# Editing an antibody against a Cro/Cl family regulator

The target is a Cro/Cl family transcriptional regulator from Burkholderiales, possibly just one domain of it: MMIKYIPVIAMSMLSLSAMAVQKDITVVADVDPTLELLQPDGSALPSTLRLSYVPGSGLQKQSVQTKIFSNDASRDLQVRLAVEPQLVSVTNTSAEPIPLSVAYGGKELNVTPITIKASDVFTDASATSTTNMPLEIKPSKASVITTAGSYQGVVSIVLTQAAKAVAPPSK

The starting antibody Fv, numbered sequentially along each chain, is: VH: EVQLQQSGAELVKPGASVKLSCKASGYTFTDGFMYWVKQRPGQGPEWIGEIYTSRGDTKFNEKFKSKATLTVDKSSSTAYIQLSSLTSEDSAVYYCSSEEFYLKTSQYDYYWGQGTTLTVSS VL: DVVMTQTPKFLLVSAGDRVTITCKASQSVSFFLAWYQQKPGQSPKLLIYYASNRATGVPDRFTGSGYGTDFTFTISAVQAEDLAVYFCQQDYSDVYTFGGGTKLEIK

Computed backbone of the complex, before any changes:
Amino acid sequence: MMIKYIPVIAMSMLSLSAMAVQKDITVVADVDPTLELLQPDGSALPSTLRLSYVPGSGLQKQSVQTKIFSNDASRDLQVRLAVEPQLVSVTNTSAEPIPLSVAYGGKELNVTPITIKASDVFTDASATSTTNMPLEIKPSKASVITTAGSYQGVVSIVLTQAAKAVAPPSK
Amino acid sequence: EVQLQQSGAELVKPGASVKLSCKASGYTFTDGFMYWVKQRPGQGPEWIGEIYTSRGDTKFNEKFKSKATLTVDKSSSTAYIQLSSLTSEDSAVYYCSSEEFYLKTSQYDYYWGQGTTLTVSS
Amino acid sequence: DVVMTQTPKFLLVSAGDRVTITCKASQSVSFFLAWYQQKPGQSPKLLIYYASNRATGVPDRFTGSGYGTDFTFTISAVQAEDLAVYFCQQDYSDVYTFGGGTKLEIK
Repeated sequence: MMIKYIPVIAMSMLSLSAMAVQKDITVVADVDPTLELLQPDGSALPSTLRLSYVPGSGLQKQSVQTKIFSNDASRDLQVRLAVEPQLVSVTNTSAEPIPLSVAYGGKELNVTPITIKASDVFTDASATSTTNMPLEIKPSKASVITTAGSYQGVVSIVLTQAAKAVAPPSK
Repeated sequence: EVQLQQSGAELVKPGASVKLSCKASGYTFTDGFMYWVKQRPGQGPEWIGEIYTSRGDTKFNEKFKSKATLTVDKSSSTAYIQLSSLTSEDSAVYYCSSEEFYLKTSQYDYYWGQGTTLTVSS
Repeated sequence: DVVMTQTPKFLLVSAGDRVTITCKASQSVSFFLAWYQQKPGQSPKLLIYYASNRATGVPDRFTGSGYGTDFTFTISAVQAEDLAVYFCQQDYSDVYTFGGGTKLEIK
């Protein structure tokens, strides 16, 4: 019974590919249980960011303002990507992927962590959140889409808190 | 203090190539990108392209893709633009530019080099 | 490419006057619009980013507004040191583009 519906789904996907190119990005954050990555007003980040495509101008970028909420304003933060992000066609696997650049707080992220010093983003020891940091996503190369279809990608952000430096016991 | 120090003025003949430099100091070079901009007298700037300093990836204005080559030397924190097959249309001031985000104030600033004047004359 | 049409091309004003410069994009650039000041013999200096945010150290008399295709830059009370050319620039699309500039002169 389920096999009989696969051809109908393929016909629907062909119809979508004849219409417009869709470019959706899912932002996933793997955060330390003591941290939250939220919008400045405390609301969740959008589950999907859409990059608009305009023939002749390519893919347009997106930016979301964020804060990191923390129970411990004395600890540095570490941020990296889980994998190098790209948009891939889910309707045509032979289409060339579109690599993405992700910048956080003005710094390009990759799979190597960057350190954000607590003293730079927390105003004092009682702070519960950082200053605002933009998350910006754009193609890292000029983007001419020649193959119609649905393009999707995942931006997987890994956010952790550095362990506190512990002085040797003095007792 | 952030500084972008560009190489000195160049006077070159048509058909030659030239390589201009932009040395960065006062910020972390390897986590960002460097823009290159052309400005002819009395005209608005034109974006040539950018290079990602960590990966070396480049993105170009199509107008300049065959004219310009962008490179970086991470060990010296220096970006380069090479311009080939020079004509009088390439006579301009060339700027490098970068950005910094100030975490404490949540503000951007963009830094520009002082510019390098290129004159192509026979 | 996104064409940025900037008006007026030239302004001659008195100190203390309010100046308004507009920038129109040939397609939406969302809020990804910057304003630069370029004084004679100098490189450009960022004044406004994200359409309305002032860069570090930029005086309050400089403001920006707009979204999509229509953007406005205002100097609330012009001072003699504001003599410069002003440019808009979008960085929304793959190819960044600038307006043609507005030359501001003070009587």

All structures and binding outcomes here come from computation, and none has been measured.

## VL Y92E

VL Y92 rests against target Q60 and K61, and its backbone hydrogen-bonds to that of K61. Can glutamate take its place?

The edit is predicted to be highly damaging, and the complex cannot be modelled reliably. Despite the nearby lysine, a charge here may be costly to shield from water.

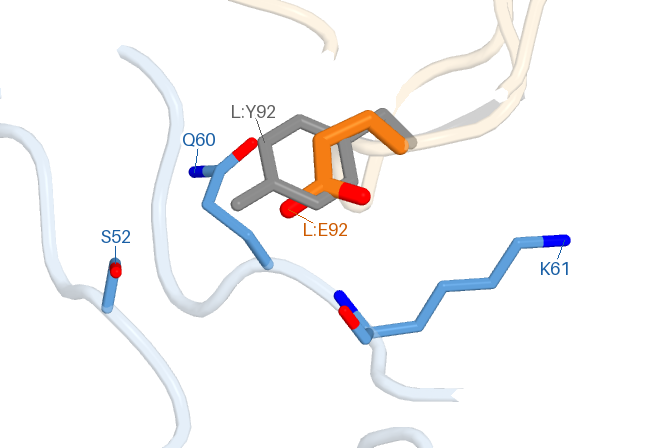
VL Y92E, overlaid on the earlier pose near target Q60 and K61, with the old side chain gray, the new one orange and target residues blue. Dashes in these pictures mark polar contacts in a single prediction; the discussion ignores those that don't recur across predictions.

## VH Y52H + VL Y50Q

VH Y52 contacts target S101, E108 and S140 and hydrogen-bonds to K138. VL Y50 only grazes target S63, Q65, P134 and E136. What happens when both tyrosines become smaller polar residues?

The design ranks far worse than the start. With no dependable pose and two simultaneous edits, neither can be singled out.

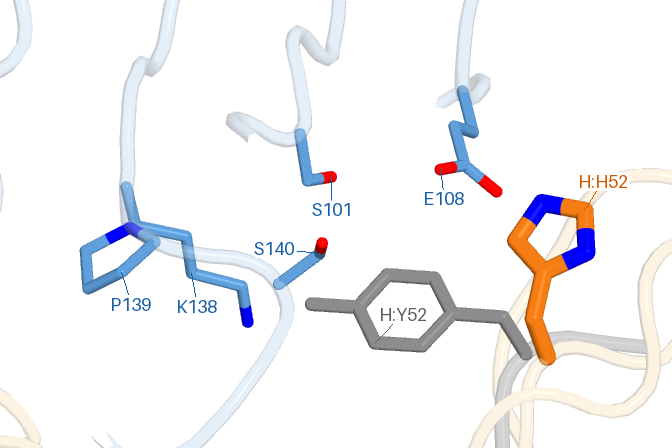
VH Y52H, overlaid on the earlier pose near target S101, E108, K138 and S140.

## VH Y52M

How does methionine fare at the same VH position, given that it cannot reproduce tyrosine's hydrogen bond to target K138?

This design is a better predicted binder and becomes the incumbent. M52 lies against target E108, VH F33 gains contact with target S101, and VH R55 gives up a salt bridge to E108. A flexible, nonpolar side chain may let its neighbors settle more comfortably.

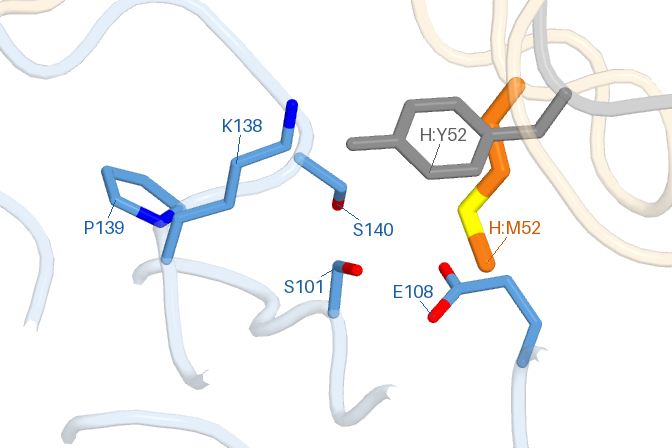
VH Y52M beside target S101, E108, K138 and S140.

## VH K59Y

In the incumbent, VH K59 hydrogen-bonds to the backbone of target P139 and runs along S140, K141 and A142. Would a ring suit this stretch?

It is predicted to be strongly deleterious. Tyrosine keeps contact with K141 and A142, but the P139 bond disappears, as do hydrogen bonds from VH R55 and D57 to target S140. Lysine's slender chain and terminal amine probably help organize this polar network.

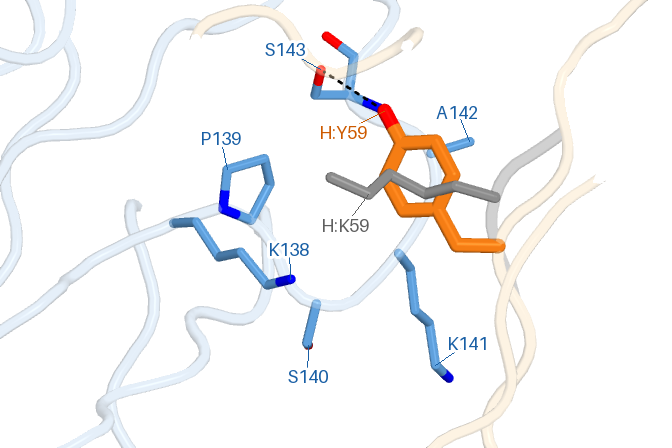
VH K59Y along target P139, S140, K141 and A142.

## VH G32H + VL F32R

VH G32 sits at the fringe of target E108, while VL F32 lies across target K61, Q62 and S63. Is there a place for histidine and arginine?

The pair gives a much poorer predicted binder with no trustworthy pose. Histidine could crowd the glycine's loop, or arginine could be repelled by K61.

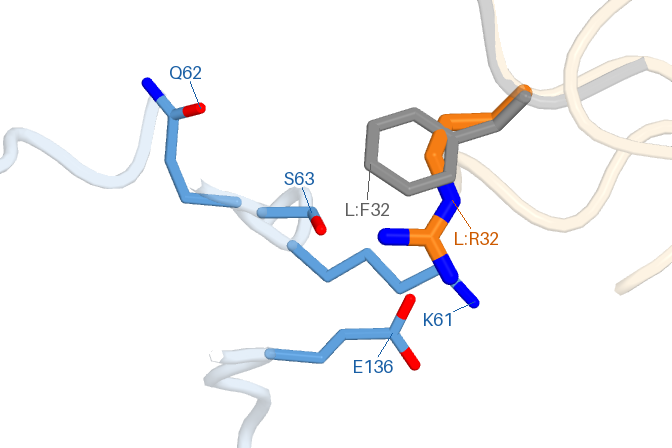
VL F32R, overlaid on the earlier pose near target K61, Q62 and S63.

## VH R55V

VH R55 now forms a salt bridge with target E84 and hydrogen-bonds to target S140 and the L100 backbone. What does a short hydrophobic residue do here?

Valine ranks far worse than the incumbent, leaving the binding pose uncertain. It has neither the reach nor the charge to pair with E84, which is the likely problem.

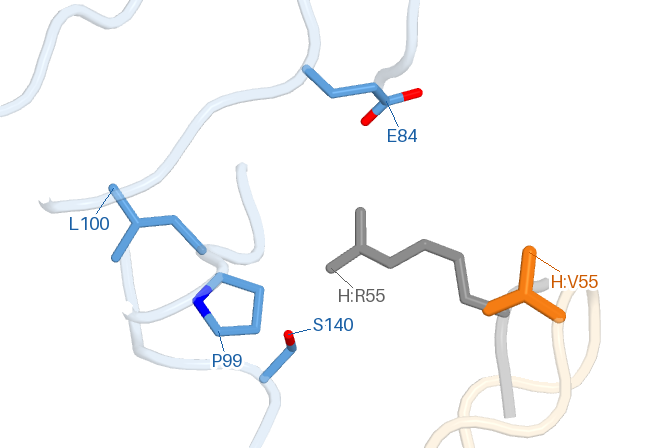
VH R55V, overlaid on the earlier pose near target E84, L100 and S140.

## VH K104Y

VH K104 leans on target D120, and their backbones share a hydrogen bond. Does the side chain matter?

Tyrosine is predicted to be neutral, so the incumbent stays. The backbone bond survives and the ring finds target T123, suggesting that the main chain does the important work.

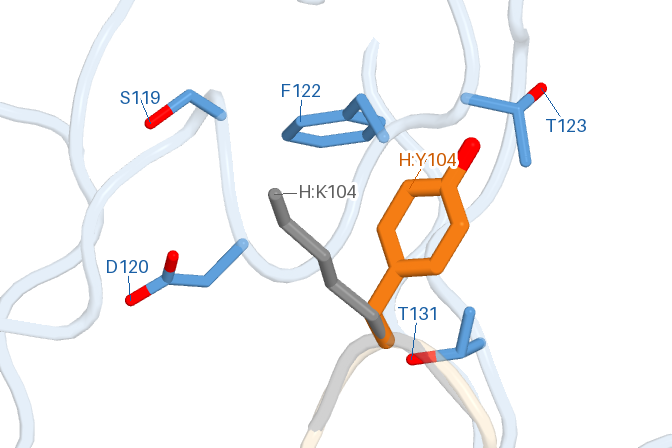
VH K104Y near target D120 and T123.

## VH D31R + VL S30K

VH D31 makes a salt bridge with target K107 and a backbone hydrogen bond with E108. VL S30 has no consistent partner. How is added positive charge received?

Together the edits are predicted to be severely damaging, and no reliable pose emerges. Arginine facing K107 is a plausible cause, although the VL edit may contribute.

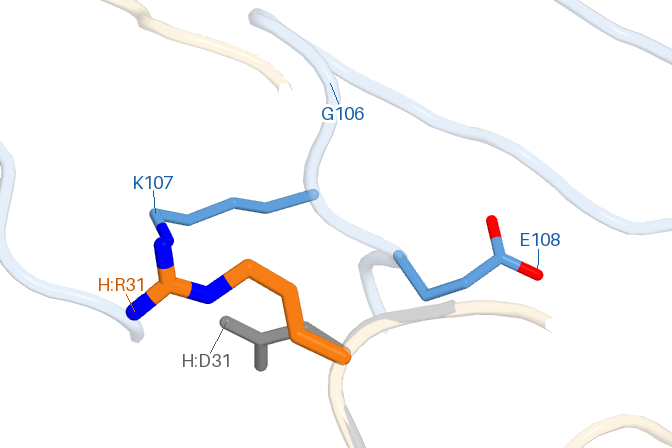
VH D31R, overlaid on the earlier pose near target K107 and E108.

## VH R55K + VL Y92A

VH R55 links target E84, L100 and S140, while VL Y92 touches target Q60 and bonds to K61 through its backbone. What follows from trimming both side chains?

The combination is predicted to be advantageous and becomes the incumbent, on top of VH Y52M. K55 keeps the E84 salt bridge without arginine's other hydrogen bonds, and A92 preserves the Q60 contact and K61 bond. VL S28 gains a backbone hydrogen bond to target Q60, and VL D94 settles against target A142 and S143.

Neither edit can claim the gain alone. Still, the earlier valine and glutamate results suggest that VH 55 needs a positive charge, while VL 92 can spare its ring but rejects an acid.

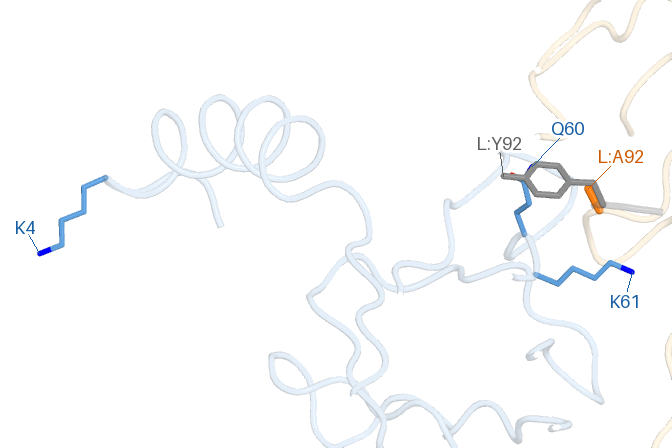
VL Y92A beside target Q60 and K61.

## VL F32D + VL D91Y

VL F32 covers target K61 through S63, and VL D91 holds K61 with a salt bridge and a backbone hydrogen bond. Can the aromatic and the acid trade places?

The swap ranks far worse, with no credible pose. Losing the ring's packing, the well-placed charge, or both could explain it.

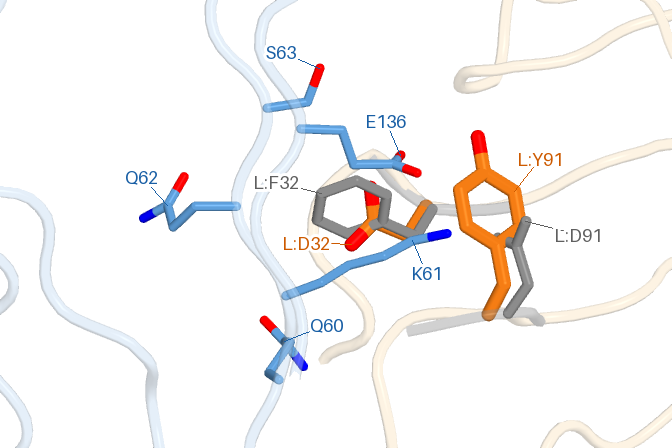
VL F32D + VL D91Y, overlaid on the earlier pose near target K61, Q62 and S63.

## VH F33L

VH F33 nestles against target S101 and K138. Is leucine an adequate substitute?

The design is a poorer predicted binder. Leucine merely brushes target E108 and K138, and VH D57 loses its hold on target S140 and K141. The broader ring seems to fill this space and support the neighboring loop.

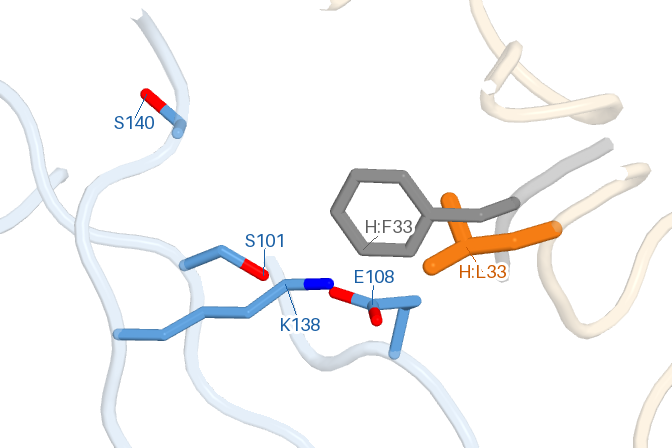
VH F33L near target S101, E108 and K138.

## VH D31E

In this incumbent, VH D31 touches target K107 without a salt bridge and bonds to the E108 backbone. Does a longer acid change anything?

It is predicted to be tolerated, with no real gain, and is not kept. Glutamate retains both contacts and forms a salt bridge with K107, while VL D94 loses a hydrogen bond to target V144. An exposed ion pair may add little, since water competes for both charges.

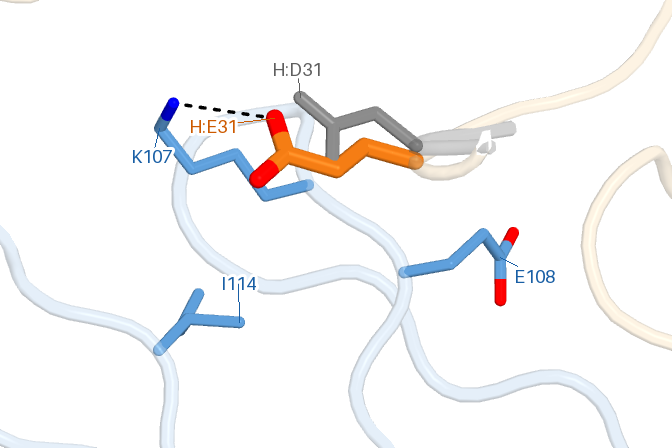
VH D31E beside target K107 and E108.

## VL S28N + VL Y50W

VL S28 bonds to target Q60 through its backbone, and VL Y50 now hydrogen-bonds to target S63 and E136. What do larger residues bring?

The design ranks about the same, and the incumbent stands. N28 keeps the backbone bond, while W50 exchanges its predecessor's hydrogen bonds for contact with target P134, perhaps an even trade.

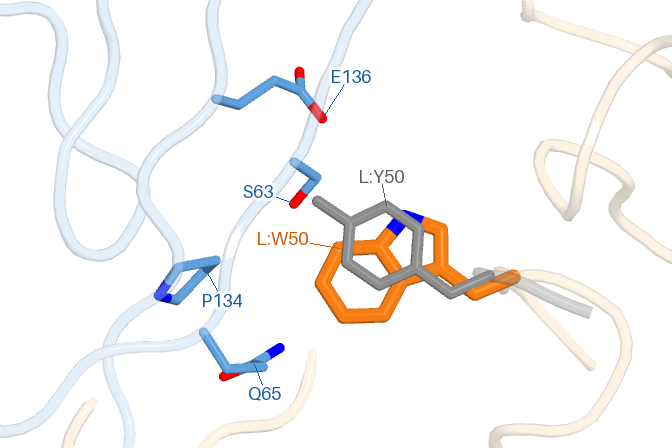
VL Y50W near target S63, P134 and E136.

## VH D57Y

VH D57 hydrogen-bonds to target S140 and lies against S140 and K141. How does an aromatic compare?

The edit is predicted to be neutral and is not carried forward. Tyrosine drops the hydrogen bond but extends its packing to target P99, which may compensate.

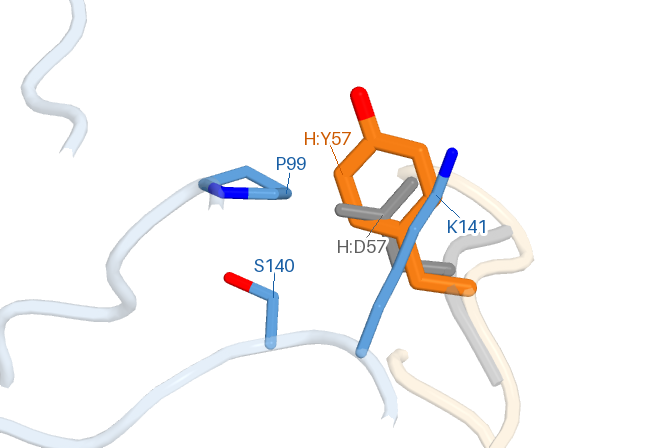
VH D57Y near target P99, S140 and K141.

## VL F32W

VL F32 spans target K61, Q62 and S63. What if its ring alone is enlarged?

The result is a far poorer predicted binder. Tryptophan makes no lasting target contact, VL F31 loses target S63, and VL Y50 loses its bonds to S63 and E136. Together with the designs carrying arginine or aspartate here, this suggests a site closely matched to phenylalanine.

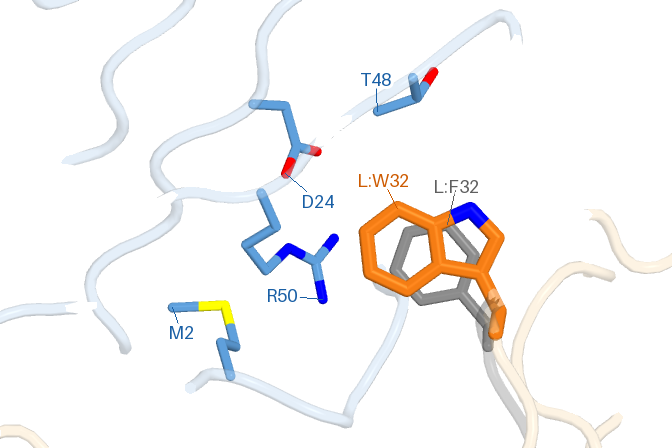
VL F32W, with the old binder overlaid on the new pose, near target M2, D24, T48 and R50.

## VH D57E + VH L103I

VH D57 engages target S140 and K141. VH L103 sits among target D120, V121 and M133, with a backbone hydrogen bond to T131. What comes of two conservative edits?

The pair is predicted to be deleterious. Both new residues keep the same partners, but VH K104 loses its backbone bond to target D120. Isoleucine's branching near the main chain might shift the loop, though the glutamate cannot be excluded.

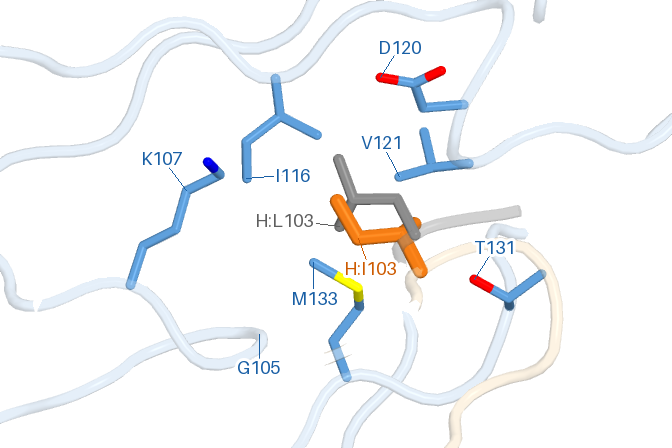
VH L103I among target D120, V121, T131 and M133.

## The resulting antibody

The best design carries VH Y52M + VH R55K + VL Y92A. It ranks far better than the start, and its interface is predicted with confidence.

Its sequence is: VH: EVQLQQSGAELVKPGASVKLSCKASGYTFTDGFMYWVKQRPGQGPEWIGEIMTSKGDTKFNEKFKSKATLTVDKSSSTAYIQLSSLTSEDSAVYYCSSEEFYLKTSQYDYYWGQGTTLTVSS VL: DVVMTQTPKFLLVSAGDRVTITCKASQSVSFFLAWYQQKPGQSPKLLIYYASNRATGVPDRFTGSGYGTDFTFTISAVQAEDLAVYFCQQDASDVYTFGGGTKLEIK

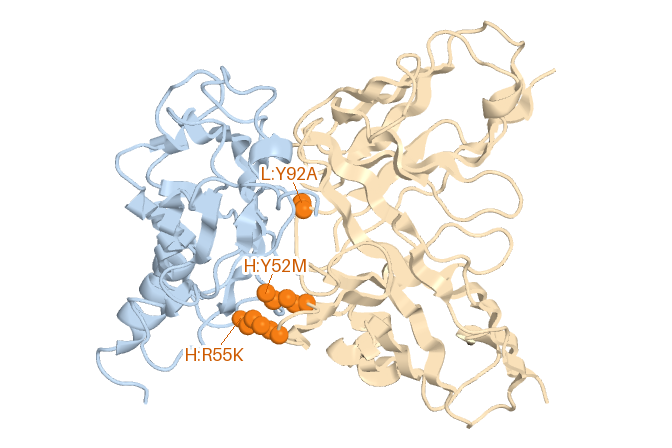
The final complex, with the target pale blue, the binder pale orange and side chains that differ from the start as orange spheres.

## What this target wants

Around target Q60 through S63, the predictions favor phenylalanine at VL 32 and a small, uncharged residue at VL 92 that preserves the backbone bond to K61. The acid at VL 91 is worth keeping, though it was never edited alone.

Near target S101 and E108, they favor phenylalanine at VH 33 and flexible methionine at VH 52. Lysine suits VH 55, opposite target E84, and VH 59, beside the P139 backbone. Either acid serves at VH 31, facing target K107.

VH L103 and the VH 104 backbone hold the patch around target D120, and the predictions favor leaving that geometry intact. Side chains at VH 57 and VH 104 have more latitude. Other modelled contacts, including VH F101 on target P134, VH E50 with target K138 and VL D94 with target S57 and S143, remain untested.

The predictions argue against an acid at VL 92, extra bulk at VL 32, a smaller residue at VH 33, losing the charge at VH 55 and a ring at VH 59. More tentatively, they disfavor positive charges facing target K61 or K107.